# Fitting a nanobody to the S4 domain protein YaaA

A surface that mixes charged groups, nonpolar side chains and exposed backbone poses a difficult chemical problem. A binder gains by covering the nonpolar parts, but each polar group it buries loses water and needs a new partner. The site considered here, on the S4 domain protein YaaA from Bacilli, spreads such a mixture across strands, loops and helix. All structures and outcomes below are computed rather than measured, so read every effect on binding as a prediction.

Target sequence: MSDVDIVAIDTEYITLGQLLKALGYIQTGGQAKIYLANYPVILDGQEEQRRGKKLYPGSVVEFPHEGAIYAIRGASASDPLADHHAP

Starting nanobody (VHH): QVQLVESGGGLVQPGGSLRLSCAASGFNFEKYGMNWVRQPPGKGLEWVSGITGRGGRTTYADSVEGRFTIIRDNDKKMVYLQMTSLKTEDTAVYYCAREIVSLKGVTPRHEGQGTQVTVSS

This is the structural model for those sequences.
């Protein structure tokens, strides 16, 4: 079975270019345009190549070239970590 | 009840090696990227290294690339930081953290007390 990893975010959204850099698929934000020109991703079932595309909690991003799938979640929605610091 | 417990720090001479460990519990460890961050004396937190949930990709700060290796063992719920060629500027409290991403990049959320690494003659 394919395993879907989680990308937790603590802002309203992140961009696809930011995701690429955070995952280590590129080293600089400038490389995002070249990456996506060669390796379109699948955002919620649709091909996406724009590095500025906003990704919100609930989005699923597939990277066919990398063989990986990520679900975007809000850090507040998954924030059992913050609750553990506030006994 | 998420817990991250760091260990393996200590006093080491320049050029030495240490392996830091992080034991994770209370969350779906294998689904999250994990980071090491550090806090040098008198400074703010500095990101050191990251690894994806499946362990397929690793990233490093320029200052540690080639000297540090991040490793994870999803069966044991462990993250490690293998440090070699240590320098006095590596002196810091080291924390492991679940990876969190923001509009400014990676913003890890650390939970543990950290482990002290001191590199001194």
């Amino acid at each position: 079975m394919s395993d879907v990893d989680i990308v937790a975010i603590d802002t309203e959204y992140i961009t696809l270019g930011q995701l690429l850099k955070a995952l280590g698929y590129i080293q600089t934000g400038g490389q995002a345009k070249i990456y996506l020109a060669n390796y379109p991703v699948i955002l919620d079932g649709q091909e996406e190549q724009r590095r500025g595309k906003k990704l919100y909690p609930g989005s699923v991003v597939e990277f066919p070239h990398e063989g990986a799938i990520y679900a975007i979640r809000g850090a507040s929605a998954s924030d059992p970590l913050a609750d553990h610091h506030a006994p | 009840q998420v817990q991250l417990v760091e260990s393996g720090g200590g006093l080491v001479q320049p050029g030495g090696s240490l392996r830091l460990s992080c034991a994770a519990s209370g969350f779906n460890f294998e689904k999250y990227g994990m980071n090491w961050v550090r806090q040098p004396p008198g400074k703010g937190l500095e990101w050191v290294s990251g690894i994806t949930g499946r362990g397929g990709r690793t990233t490093y700060a320029d200052s540690v690339e080639g000297r540090f290796t991040i490793i994870r063992d999803n069966d044991k719920k462990m993250v490690y930081l293998q440090m070699t060629s240590l320098k006095t500027e590596d002196t810091a409290v080291y924390y492991c953290a679940r990876e969190i991403v923001s509009l400014k990049g990676v913003t890890p959320r650390h939970e543990g007390q950290g482990t002290q690494v001191t590199v001194s003659s």

Residues are numbered sequentially along each chain, without an antibody numbering scheme. Substitutions are always in the binder, whose recognition loops are CDR1, CDR2 and CDR3. Each design is made from the running best and compared with it, beginning with the starting nanobody.

## The binder's CDR2 and CDR3 loops

The first design carries Arg54Leu in CDR2. The starting nanobody cannot be placed reliably on the target, so neither Arg54 nor any of its other residues has trustworthy contacts. Carrying Arg54Leu, the binder is predicted to attach less firmly. Its placement remains uncertain, leaving the cost of trading a positive charge for a hydrocarbon unexplained.

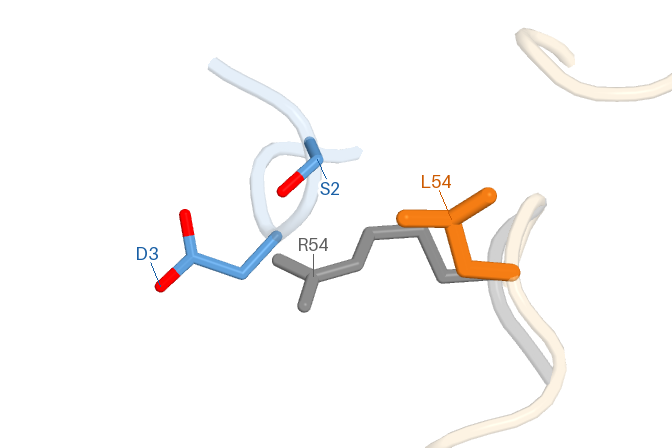
Arg54Leu near target Ser2 and Asp3, with the old binder laid onto the new pose; close-ups show the old side chain gray, the new one orange and target residues blue. Only one of the repeated predictions is pictured each time, with dashes for its possible hydrogen bonds; the description keeps to bonds found in a majority of the models.

Leu103Phe replaces a branched side chain in CDR3 with an aromatic ring. Incorporating it is expected to leave affinity about the same. No dependable binding arrangement emerges, and although the position appears to tolerate the ring, leucine stays.

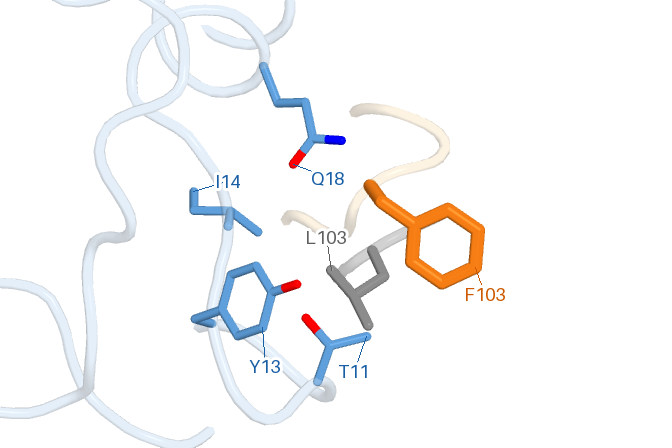
Leu103Phe with target Thr11, Tyr13, Ile14 and Gln18.

The next design pairs Leu103Phe with Arg57Asp, a charge reversal in CDR2. Compared with the running best, the pair produces looser predicted binding. There are no reliable contacts to inspect, but because Leu103Phe alone makes little difference, Arg57Asp is the likelier cause.

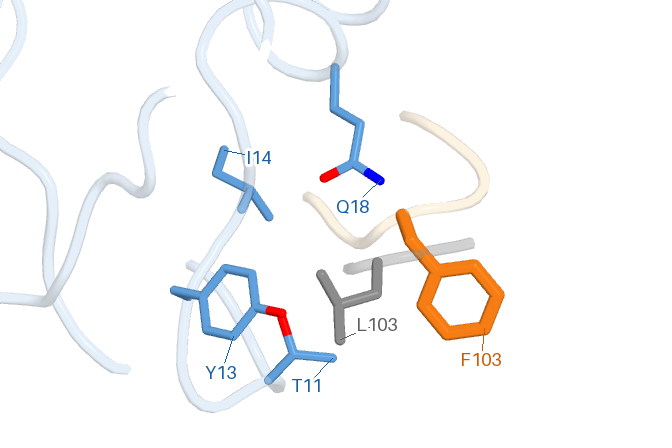
Leu103Phe in the paired design, with target Thr11, Tyr13, Ile14 and Gln18.

Thr52Val removes a hydroxyl from CDR2, while Gly53Lys adds a long, positive side chain next door. With both present, the binder's modeled hold on the target loosens. The complex is still poorly defined, and this comparison cannot separate their effects.

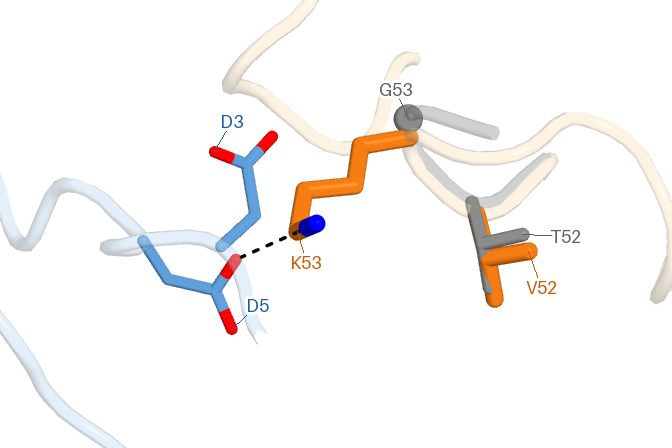
Thr52Val and Gly53Lys near target Asp3 and Asp5, with the old binder laid onto the new pose.

Gly53Lys then appears alone, and with it the predicted affinity falls. Lysine is therefore unfavorable even without Thr52Val. Its bulk or charge may suit the loop poorly, though the geometry is too uncertain to say.

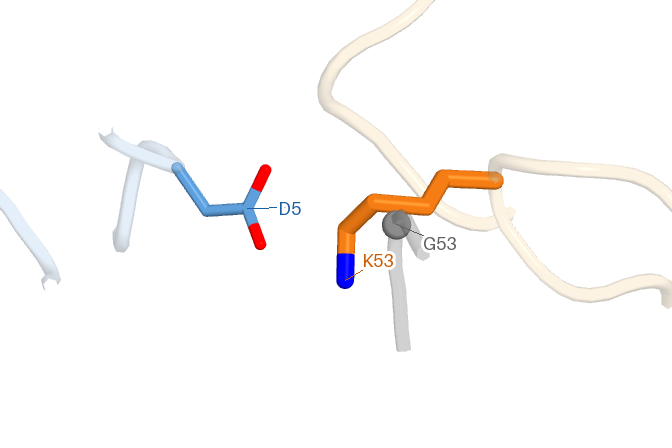
Gly53Lys beside target Asp5.

In CDR3, Val101Tyr exchanges a compact nonpolar side chain for a large ring bearing a hydroxyl. The computed consequence for complex formation is a loss. Crowding is a possible reason, but there are no dependable contacts to confirm it.

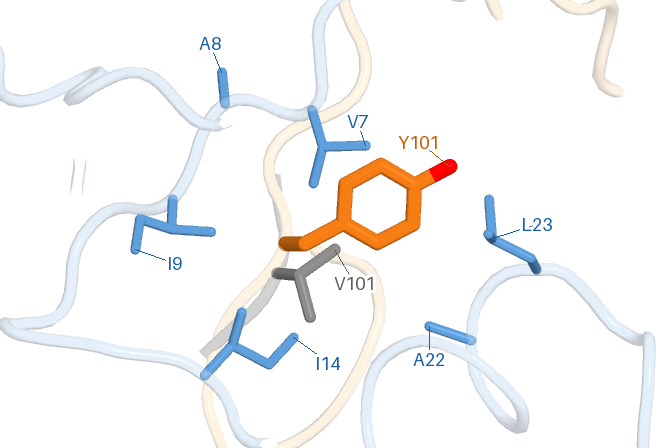
Val101Tyr among target Val7, Ala8, Ile9, Ile14, Ala22 and Leu23.

Another design combines Gly53Lys with Arg109Glu, which reverses a charge in CDR3. Carrying both, the binder is expected to attach less firmly, again without a settled position on the target. Since Gly53Lys is unfavorable alone, this says little about Glu109. The starting nanobody remains the running best.

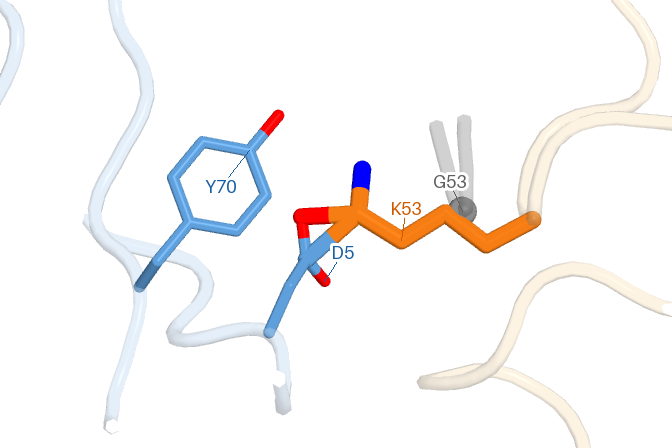
Gly53Lys in the combined design, with target Asp5 and Tyr70.

## CDR1, CDR2 and the target's strands

Lys31Asp turns a long, positive CDR1 side chain, whose contacts are unknown, into a short, negative one. Incorporating it is predicted to boost affinity. The binder now takes up a defined position, with its Asp31 resting against target Ile6 and forming a salt bridge with target Arg73. A carboxylate complements that arginine, whereas lysine would presumably be repelled. This design becomes the running best.

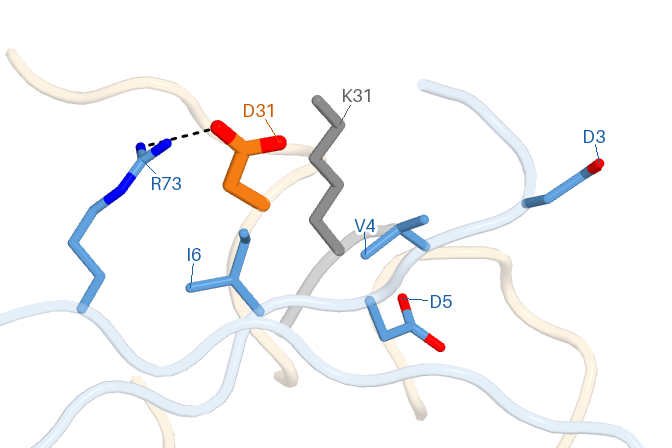
Lys31Asp with target Asp3, Val4, Asp5, Ile6 and Arg73.

Gly53Leu adds a branched side chain where the binder's glycine only grazes target Asp5. Compared with the running best, it produces far looser predicted binding, and the binder can no longer be placed reliably. Leucine is uncharged, so size is a plausible problem for both it and lysine here. Gly53 stays.

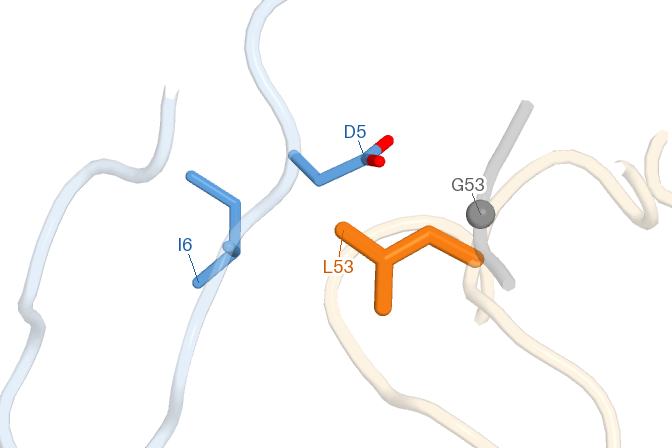
Gly53Leu beside target Asp5 and Ile6.

Asn28Thr swaps small polar residues at a CDR1 position that makes no lasting contact with the target. With threonine present, the binder's modeled hold is about the same. The binder shifts, but its Thr28 likewise finds no stable partner, which probably explains the indifference. The substitution is not carried forward.

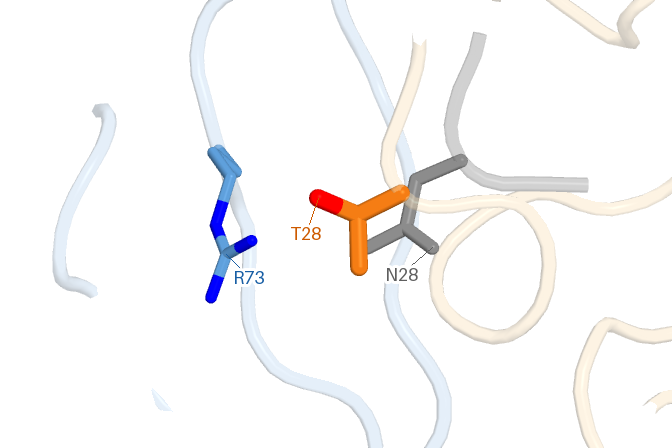
Asn28Thr with target Arg73.

Gly33Ile in CDR1 and Gly56Ser in CDR2 replace glycines that do not consistently touch the target. With the pair, predicted affinity rises sharply. Binder Ile33 lightly brushes target Ile6, Val7 and Leu23, while binder Ser56 hydrogen-bonds to target Asp5. Farther away, the backbone of binder Leu103 gains a hydrogen bond to target Thr11. Nonpolar cover, a hydroxyl partner for the carboxylate and stiffer loops could all contribute, and neither substitution can be credited alone. Both join Asp31 in the running best.

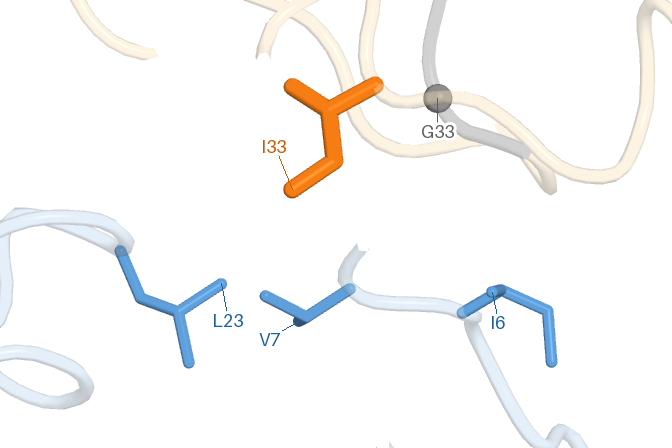
Gly33Ile with target Ile6, Val7 and Leu23.

## The target's loops around Tyr25 and Tyr13

Arg57Ala shortens a binder side chain that hydrogen-bonds to the backbone of target Leu23 and Gly24 and lies against target Tyr25. The computed consequence for complex formation is a large loss. Alanine only skims target Leu23 and Tyr25, and the binder shifts. Its Tyr32 and Arg98 now meet target Leu81, but its Thr52 and Ile100 lose their packing against target Asp5 and Ala75, respectively. Arginine probably serves as an anchor, since it can reach backbone carbonyls and donate hydrogen bonds to them. Neither alanine nor the earlier aspartate can do that, and Arg57 stays.

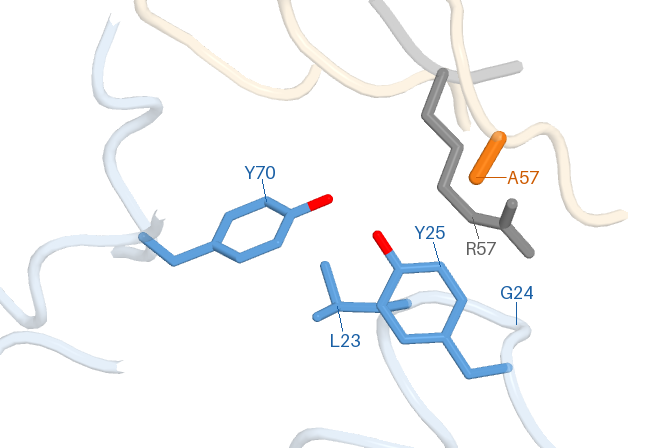
Arg57Ala with target Leu23, Gly24, Tyr25 and Tyr70.

Leu103Tyr alters a binder residue that nestles against target Thr11 and Tyr13 while its backbone hydrogen-bonds to target Thr11 and Gln18. Incorporating tyrosine is expected to reduce affinity. The backbone bonds and the packing against target Thr11 survive, and binder Ser102 now touches that threonine too, but packing against target Tyr13 disappears. Because phenylalanine is tolerated in the starting nanobody, the added hydroxyl may matter more than the ring, although the backgrounds differ. Leucine is retained.

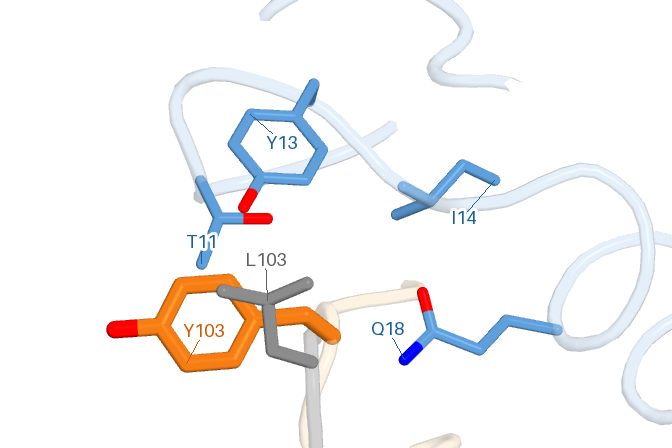
Leu103Tyr with target Thr11, Tyr13, Ile14 and Gln18.

## The target's Asp5 strand and the adjoining loop

Asp31Arg and Ser56Lys put positive charges in place of the binder aspartate that meets target Ile6 and Arg73 and the binder serine that bonds to target Asp5. Compared with the running best, they produce far looser predicted binding. Binder Arg31 still touches target Ile6 and adds a hydrogen bond between their backbones, but the salt bridge is gone, and binder Lys56 has no lasting partner. As the binder shifts, its Tyr32 meets target Ile6, its Thr52 and Arg54 stop packing against target Asp5, and its Arg98 loses a salt bridge to target Asp79. Repulsion from target Arg73 and lysine's excess length are both plausible causes. Neither substitution is kept.

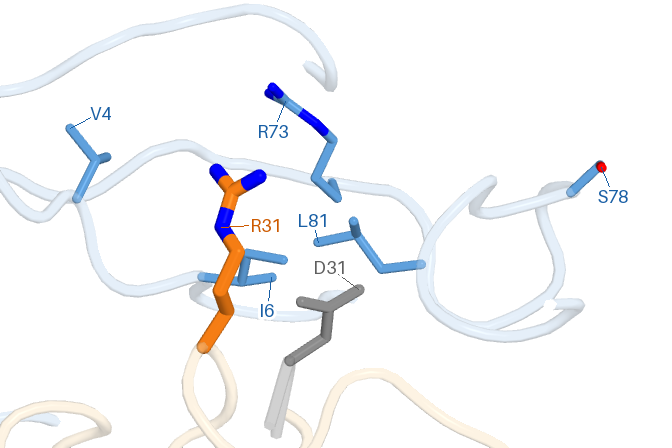
Asp31Arg with target Val4, Ile6, Arg73, Ser78 and Leu81.

Gly53His and Leu103His come together next. In the running best, binder Gly53 hydrogen-bonds through its backbone to target Asp5, and binder Leu103 engages target Thr11, Tyr13 and Gln18. With both histidines present, the binder's modeled hold loosens. Its His53 lies against target Asp5 and Tyr70 and bonds to the backbone of target Ile6. Its His103 keeps leucine's packing partners and bonds to the backbone of target Tyr13. However, both positions lose their original backbone hydrogen bonds.

The binder also moves, bringing its Asp31 backbone and Tyr32 onto target Ile6, but leaving its Asp31 near the like charge of target Asp5. Binder Tyr32, Thr52 and Arg54 lose packing against target Ala8, Asp5 and Asp3, respectively. The new contacts apparently fail to repay this disruption, though neither histidine can be blamed alone. The running best is unchanged.

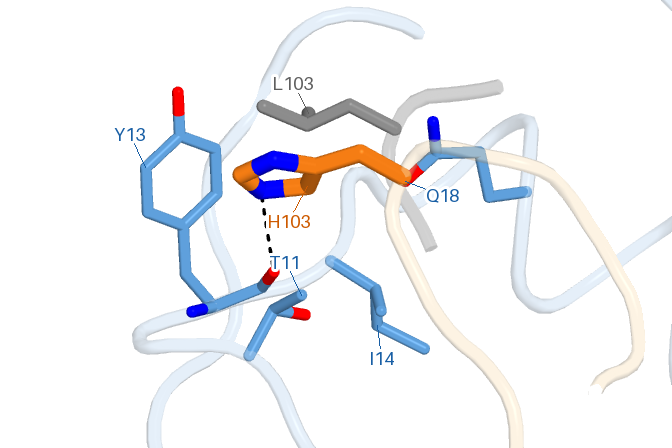
Leu103His with target Thr11, Tyr13, Ile14 and Gln18.

Gly53Ala adds a methyl group to that same binder glycine, whose backbone bonds to target Asp5. With this substitution, predicted affinity rises. Alanine keeps the hydrogen bond and settles against target Ile6. Binder Arg54 also gains contact with that isoleucine, and the backbone of binder Ser56 bonds to target Asp5, while binder Thr52 and Arg54 give up packing against target Asp5 and Asp3, respectively. The position seems to have room for a methyl but little more, which fits the results with lysine, leucine and histidine. This design becomes the running best.

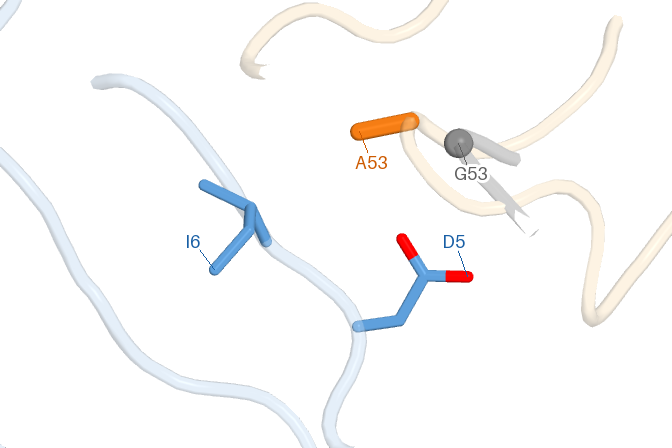
Gly53Ala beside target Asp5 and Ile6.

## The interface as a whole

The best design overall carries Lys31Asp, Gly33Ile, Gly53Ala and Gly56Ser. It is predicted to bind far better than the starting nanobody, and its interface is modeled with confidence.

Final sequence: QVQLVESGGGLVQPGGSLRLSCAASGFNFEDYIMNWVRQPPGKGLEWVSGITARGSRTTYADSVEGRFTIIRDNDKKMVYLQMTSLKTEDTAVYYCAREIVSLKGVTPRHEGQGTQVTVSS

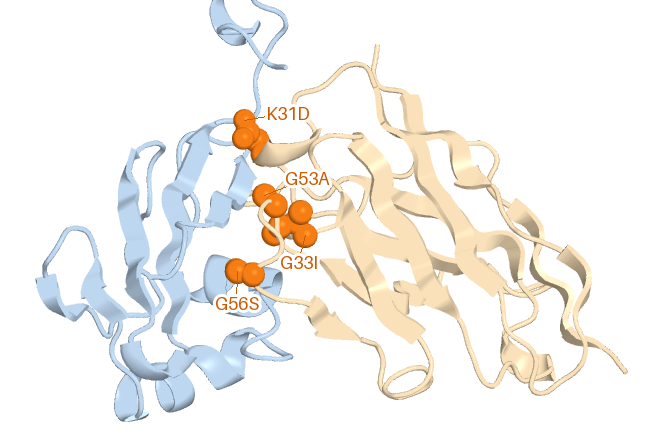
The whole final complex, with the target pale blue, the binder pale orange and side chains that differ from the start as orange spheres.

The predictions favor a binder that surrounds target Asp5 with hydrogen bonds from CDR2, supplied here by Thr52, Ser56 and the backbone of Ala53 and Arg54. They favor a small methyl side chain at binder position 53 against target Ile6, an acid at position 31 facing target Arg73, and arginine at position 57 reaching target Leu23, Gly24 and Tyr25. Binder Ile33 and Ser56 are supported only as a pair.

In CDR3, the modeled interface relies largely on aliphatic side chains and backbone pairing. Binder Val101 fits against target Val7, Ile14 and Ala22 while pairing with the backbone of target Ala8 and Asp10. Binder Ile100 covers target Ile9, Asp10 and Ala75, and binder Leu103 covers target Thr11 and Tyr13. Target Asp10 also receives a hydrogen bond from binder Ser102 and a salt bridge from binder Arg109.

On the binder, the predictions disfavor positive charge at position 31, bulky residues at 53, leucine at 54, loss of the arginine at 57, and tyrosine at 101 or 103. Above all, they favor side chains sized to add packing while leaving the backbone hydrogen bonds in place.